# Editing a minibinder against FlgA

The target was the flagella basal body P-ring formation protein FlgA from Rhizobiaceae.

Target sequence: MLCLKNVMKNWLIGGLIGALMLPAAAFAQTKYAVVPNVTIYPGDVISENLVAPVAVTNPRLAGGYASAVDQVVGKVAKRTLIAGRTIPLAVLQEPYTVKRGTNVRLTFSSARMVITARGAPTQDAMVGDVIKVRNLDTGVTVNGTVMADGSVEVVQK

Starting binder sequence: EDEDEDFTFTVEVSQRSLRAAFRRFRRAIRRAGGDEDRLVRRFLRVARRYFGYPPSALAALRRER

All structures and binding outcomes described here were computed, and none was measured in an assay.

## T8I and Q15S

With binder edits T8I and Q15S, predicted affinity went up. Binder loop residue T8 had hydrogen-bonded to the backbone of target A111 and rested against target R112 and M113, whereas I8 made only light contact. Binder Q15 had grazed target D137, while the smaller S15 packed against it and formed a backbone hydrogen bond. This closer fit may explain the gain, although neither edit was isolated. Both were carried forward in the running best.

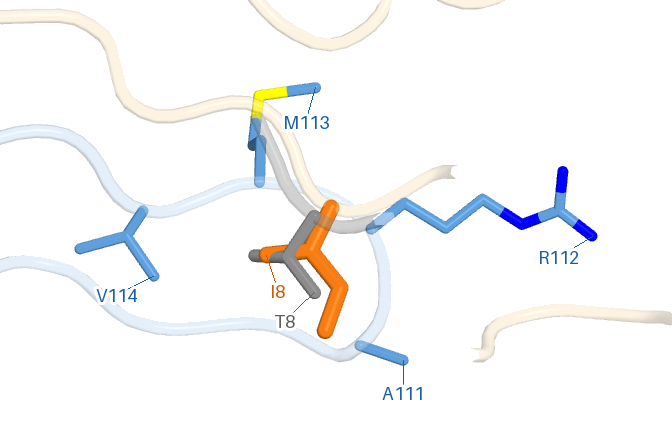
T8I beside target A111, R112, M113 and V114, with the old side chain gray, the new one orange and target residues blue. These views use one predicted model apiece and draw its polar contacts as dashes; the text goes by what most predictions agree on, which may be fewer bonds.

## F9D, S14K, L39I and F43I

Together, F9D, S14K, L39I and F43I seemed to diminish predicted affinity severely. Binder F9 had paired its strand backbone with target R112 and V114, and F43, in the binder's second helix, had covered target M113 and I115. The mutant could not be placed reliably on the target, leaving the cause unresolved, and was discarded.

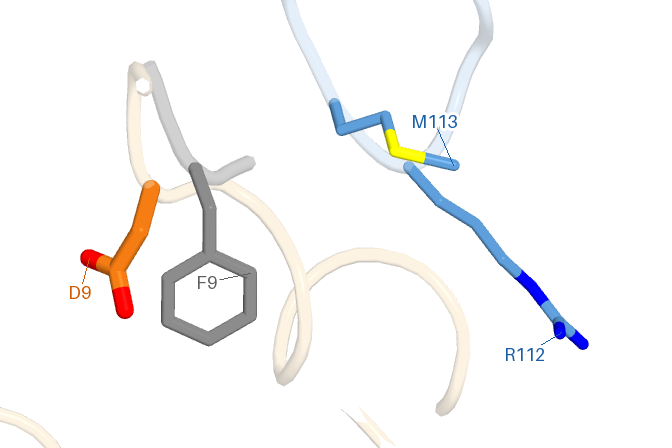
F9D beside target R112 and M113.

## F9Q and R49Y

The predicted verdict on F9Q with R49Y was essentially unchanged binding. Binder Q9 kept the backbone bond to target V114 but not R112, and binder Y49 lost the arginine's hydrogen bond to the target K157 backbone. New packing by binder T10 and V13 on target V114 and I115 may have compensated. Neither edit was kept.

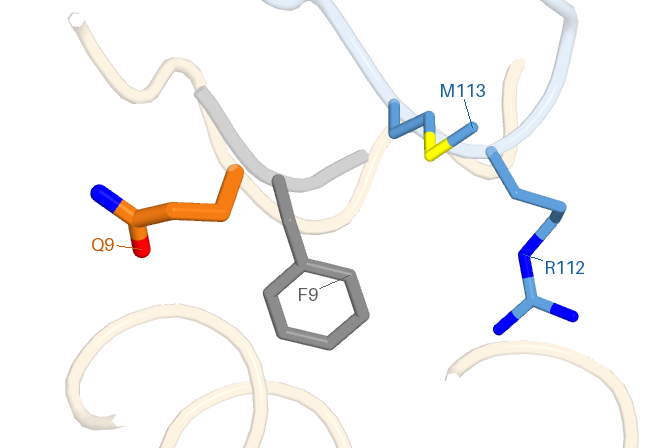
F9Q near target R112 and M113.

## V11M, R16N, R42Y and F43H

The binder bearing V11M, R16N, R42Y and F43H was predicted to bind far worse than the running best. Binder M11 preserved the strand pairing, and position 16 still lacked stable contact. In the helix, Y42 left target M113, while H43 traded packing on target I115 for a hydrogen bond to target S110. Poorer coverage of this hydrophobic patch was one plausible cause. The edits were dropped.

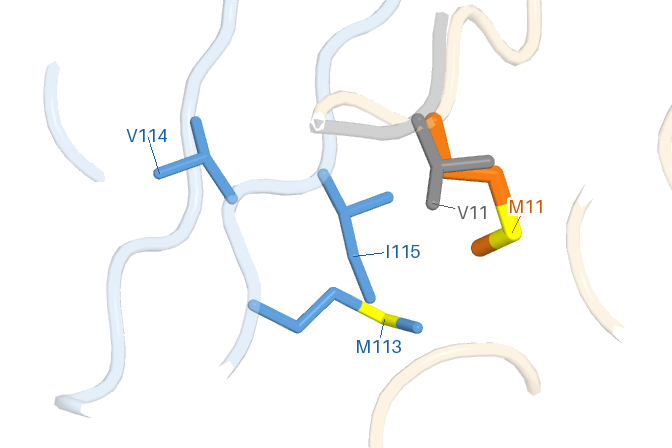
V11M with target M113, V114 and I115.

## I8V, F9T, L39T and Y53F

Under I8V, F9T, L39T and Y53F, modelled binding was largely unaffected. Binder T9 retained both backbone bonds, suggesting that this strand position did not need an aromatic ring, while V8 and T39 remained peripheral. Lacking the hydroxyl, binder F53 lost its hydrogen bond and packing with target D137 but still lay against target T138. The running best was retained.

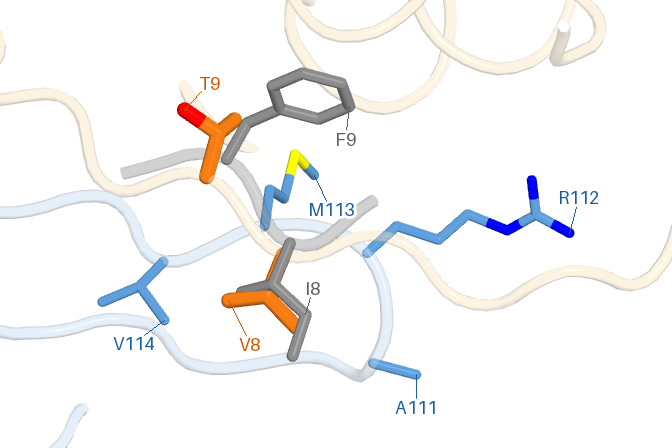
F9T and I8V near target A111, R112, M113 and V114.

## I8L, Y50V, F51W and G52M

Predicted binding with I8L, Y50V, F51W and G52M worsened sharply. Binder Y50 had rested on target F108, V154 and Q156, and binder F51 among the hydrophobic target residues L106, F108, I115 and A117. Reshaping this helix end may have spoiled the fit, but no dependable model of the complex emerged, and the mutant was set aside.

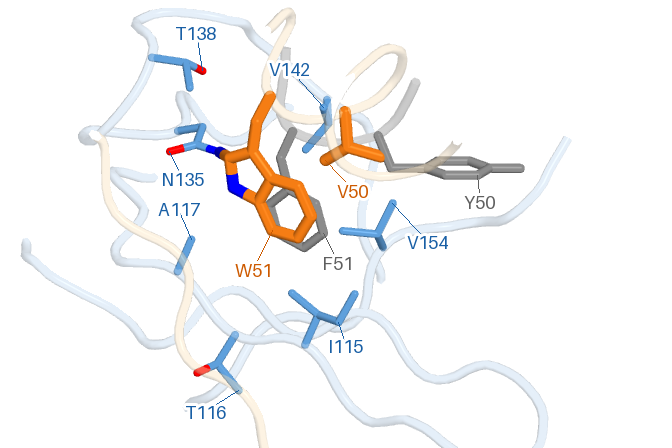
F51W and Y50V with target residues including I115, A117 and V154.

## V11F, S14G, Y50N and Y53F

For V11F, S14G, Y50N and Y53F, predicted affinity went down. Binder F11 maintained the strand pairing, and G14 stayed marginal. Binder N50 hydrogen-bonded to the target V155 backbone but no longer covered target F108 or Q156, while binder F53 only brushed target T138. The combined loss of aromatic packing may have contributed. No edit was kept.

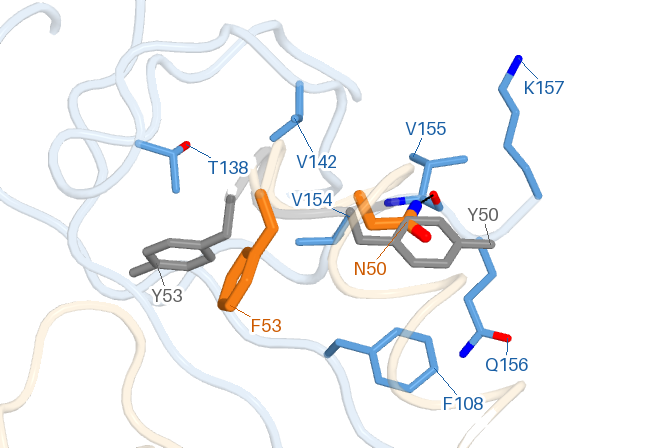
Y50N and Y53F with target residues including F108, T138, V154 and V155.

## V11L and S15D

V11L with S15D seemed to reduce computed affinity greatly. Binder L11 held its backbone bonds to target V114 and T116 but lost valine's packing on target I115. Binder D15 disengaged from target D137, possibly because the two carboxylates repelled each other. Either change could have been responsible, and both were discarded.

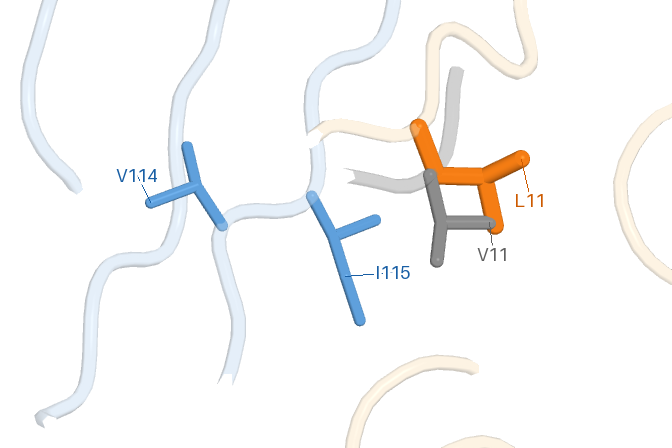
V11L beside target V114 and I115.

## V46L and G52T

The verdict on V46L with G52T was much weaker predicted binding. Binder V46 had fitted against target F108 and I115, and binder G52 lay just past the helix, near target T138 and V140. Leucine might have crowded the interface, or threonine strained the turn, but no trustworthy bound structure was available to tell. Neither was kept.

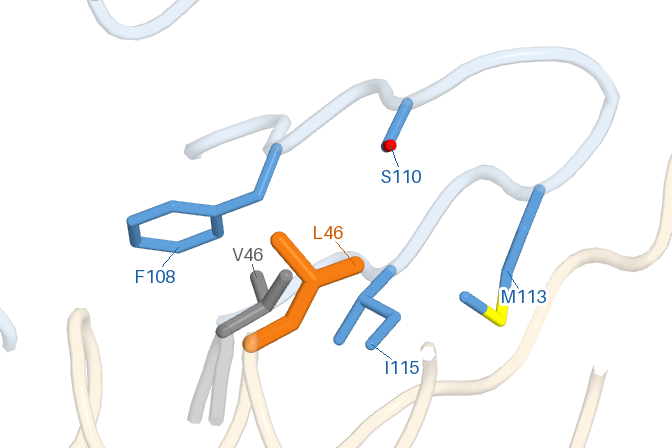
V46L with target F108, S110, M113 and I115.

## E3D, F9T, S15D and R49E

The mutant carrying E3D, F9T, S15D and R49E was expected to bind much less well than the running best. Binder D3 and T9 lost contacts with target R112, and binder E49 lacked the bond to target K157. Similar losses at positions 9 and 49 had been tolerated earlier, so suspicion fell on the added negative charges, particularly binder D15 beside target D137. The mutant was rejected.

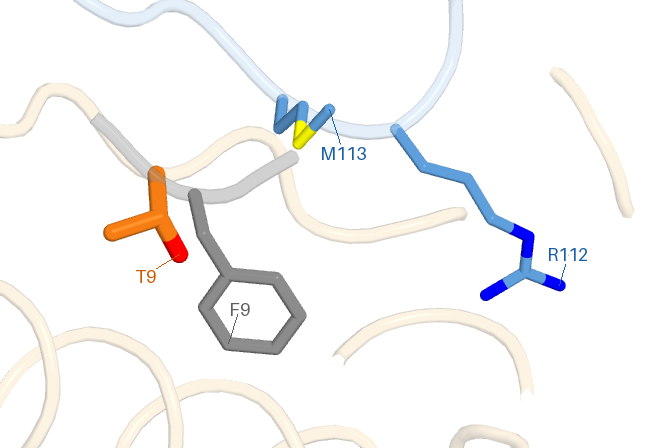
F9T beside target R112 and M113.

## E3D, F7V, T10V and G34A

Under E3D, F7V, T10V and G34A, predicted binding was better. Their own contacts did not explain this, since binder D3 had no stable partner, V7 and A34 grazed target R112, and V10 grazed target V114. Valine's preference for strands may have steadied the binder. Elsewhere in this model, binder S14 engaged target T116 and A117, while binder S15 left target D137. All four edits joined T8I and Q15S in the running best.

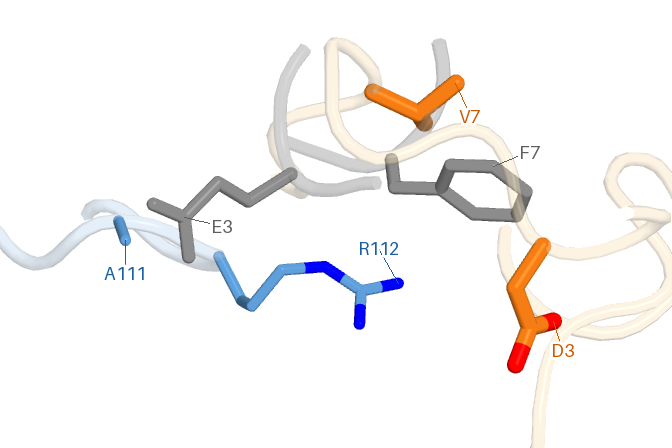
F7V and E3D near target A111 and R112.

## F25I, Y50I, F51L and Y53A

Modelled binding with F25I, Y50I, F51L and Y53A deteriorated markedly. Binder I25 and A53 made no lasting target contact, while I50 and L51 left the hydrophobic surface around target F108, bonding through their backbones to target N135 and T138. The binder also shifted position, suggesting that the aromatic rings had collectively anchored it. The edits were dropped.

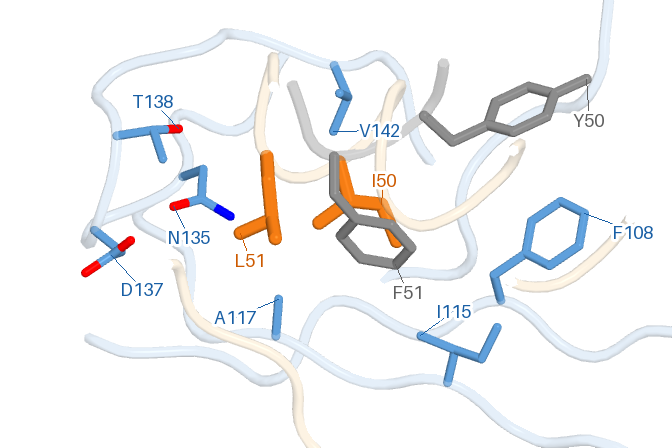
F51L and Y50I with target residues including F108, I115, N135 and T138.

## L39R and Y53L

With L39R and Y53L, predicted affinity fell steeply. Binder L39 had packed against target R112, where arginine now brought two positive charges together. Binder L53 lost tyrosine's contacts with target D137 and scarcely reached target T138. Repulsion and lost packing were both plausible causes, and neither edit was retained.

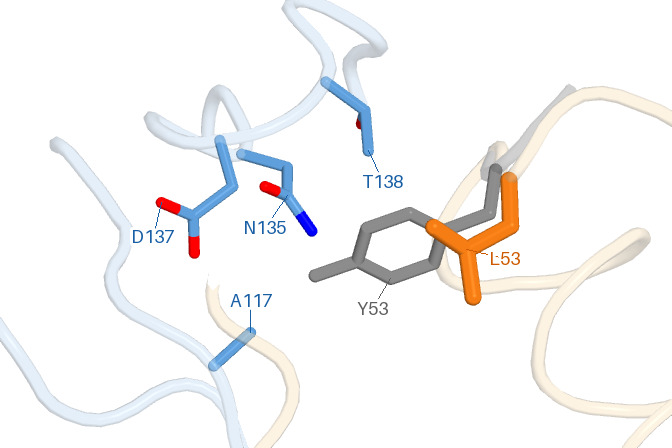
Y53L with target A117, N135, D137 and T138.

## V7N, I8V, S14D and Y53F

V7N, I8V, S14D and Y53F seemed to leave predicted affinity roughly intact. Binder N7 gained a backbone bond to target R112, V8 stayed on target M113, and D14 added a salt bridge to target R105. Binder F53 kept its packing but lost the hydrogen bond to target D137. The new polar contacts may only have offset that loss and the cost of shedding water. The running best stood.

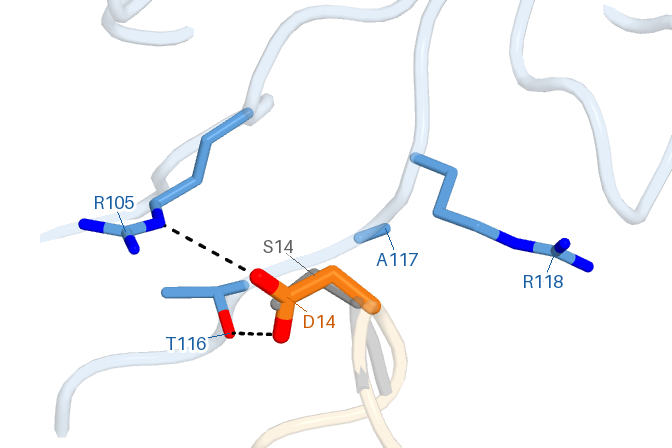
S14D with target R105, T116, A117 and R118.

## F51W and Y53L

The computed verdict on F51W with Y53L was greatly reduced binding. The bulkier binder W51 reached target V154 but lost target L106 and the backbone bond to target N135. Binder L53 again only skimmed target T138. Both mutants containing Y53L had fared badly, suggesting a need for a flat ring there, although neither isolated it. The pair was discarded.

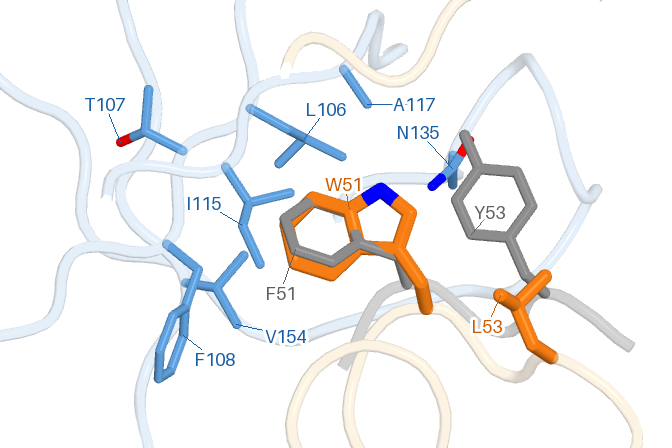
F51W and Y53L with target residues including L106, F108, N135 and V154.

## R42Q and P55A

The binder bearing R42Q and P55A was predicted to bind about as well as the running best. Binder Q42 still leaned on target M113 and added a hydrogen bond to target S110, suggesting that arginine's charge was dispensable. Binder position 55 remained outside the interface. Neither edit was adopted.

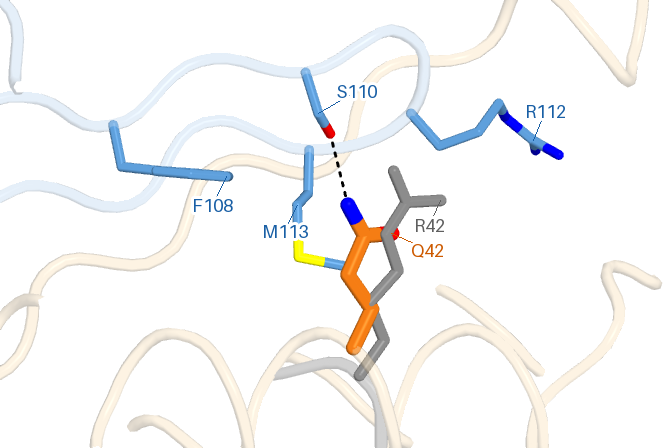
R42Q with target F108, S110, R112 and M113.

## F9P, F25W, F43L and F51Y

Under F9P, F25W, F43L and F51Y, predicted binding was far worse. Proline removed a backbone amide hydrogen from the binder's pairing strand, and Y51 added a hydroxyl to a ring that had faced hydrophobic target residues. These explanations remained conjectural because the mutant's placement was uncertain. It was not carried forward.

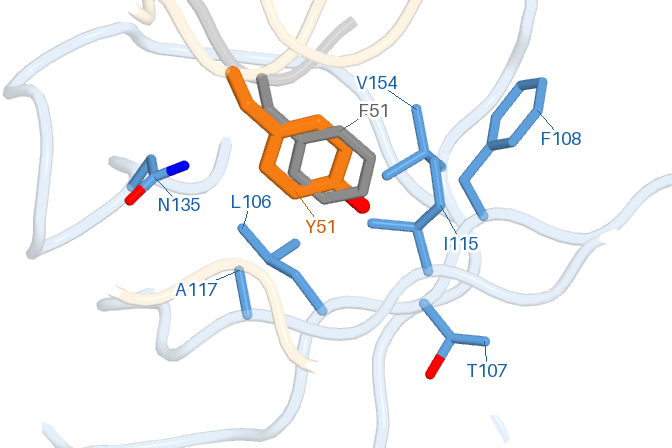
F51Y with target residues including L106, F108, I115 and A117.

## V13I and Y50E

Predicted binding with V13I and Y50E held approximately level. Binder E50 kept only the packing on target F108, while binder I13 and S14 gained backbone bonds to target R118. Those bonds may have compensated, or target F108 may have been the contact that mattered most at position 50. The running best was unchanged.

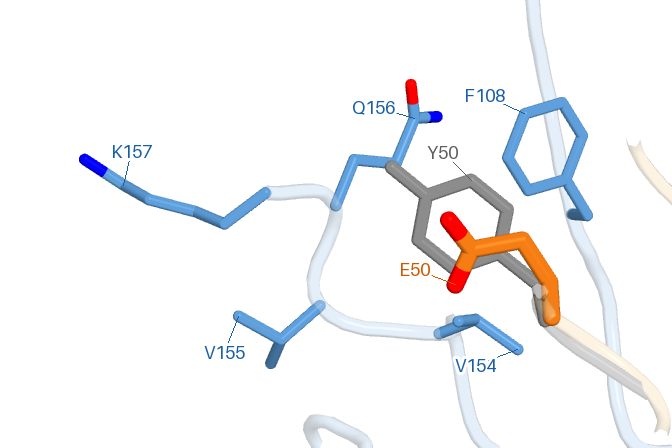
Y50E with target F108, V154, V155, Q156 and K157.

## V10T, V13F, S15P and Y53F

For V10T, V13F, S15P and Y53F, computed affinity dropped substantially. Binder T10 and P15 touched the target only lightly. Binder F13 reached target I115 while binder V11 lost it, and binder F53 lost target D137. Since Y53F had appeared in neutral mutants, a crowded or stiffened loop at binder positions 13 and 15 seemed the likelier cause. The edits were not kept.

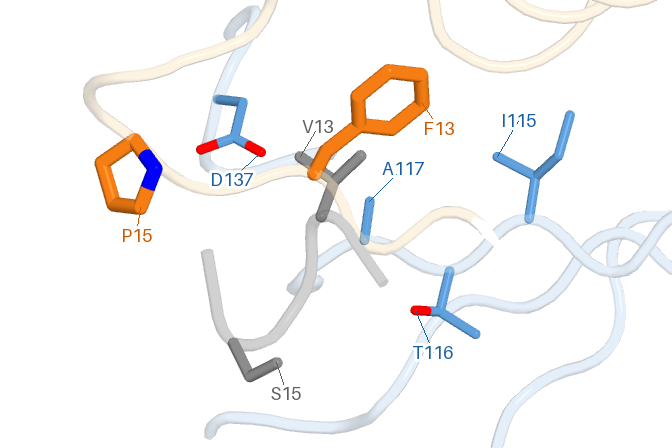
V13F and S15P with target I115, T116, A117 and D137.

## E3D, F7V, T8I, T10V, Q15S and G34A combined

The best design overall carried these six edits and was predicted to bind far better than the starting binder.

Final binder sequence: EDDDEDVIFVVEVSSRSLRAAFRRFRRAIRRAGADEDRLVRRFLRVARRYFGYPPSALAALRRER

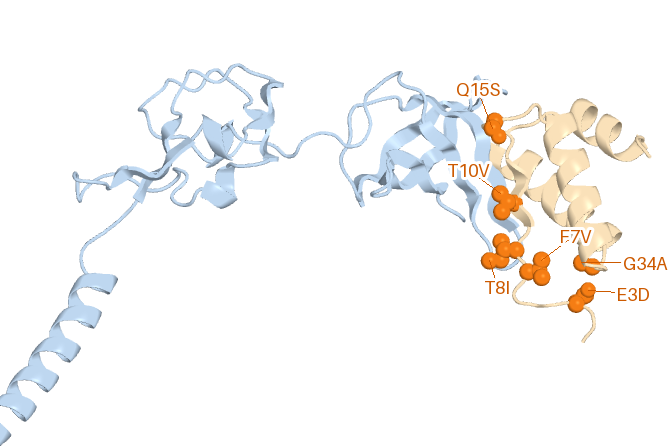
The final complex, with the target pale blue, the binder pale orange and side chains that differ from the start as orange spheres.

The predictions favored a binder that paired its backbone with target R112, V114 and T116 through positions 9, 11, 13 and 14. Position 9 tolerated glutamine or threonine, whereas aspartate and proline occurred in much poorer mutants. Compact, β-branched side chains appeared to suit positions 11 and 13, and every replacement of binder V11 accompanied a loss.

They also favored hydrophobic cover for target L106, F108, I115 and A117, supplied by binder F43, V46 and F51, which were never replaced without a predicted loss. Binder position 53 appeared to need an aromatic ring lying against target T138. Positions 42 and 50 accepted polar substitutes that preserved packing on target M113 and F108, respectively.

Because edits always came in groups, these preferences remained inferences. Within that limit, the predictions favored refining the binder's strand and loops while avoiding added positive charge at position 39 near target R112, negative charge at position 15 near target D137, and resized side chains in the hydrophobic center of the interface.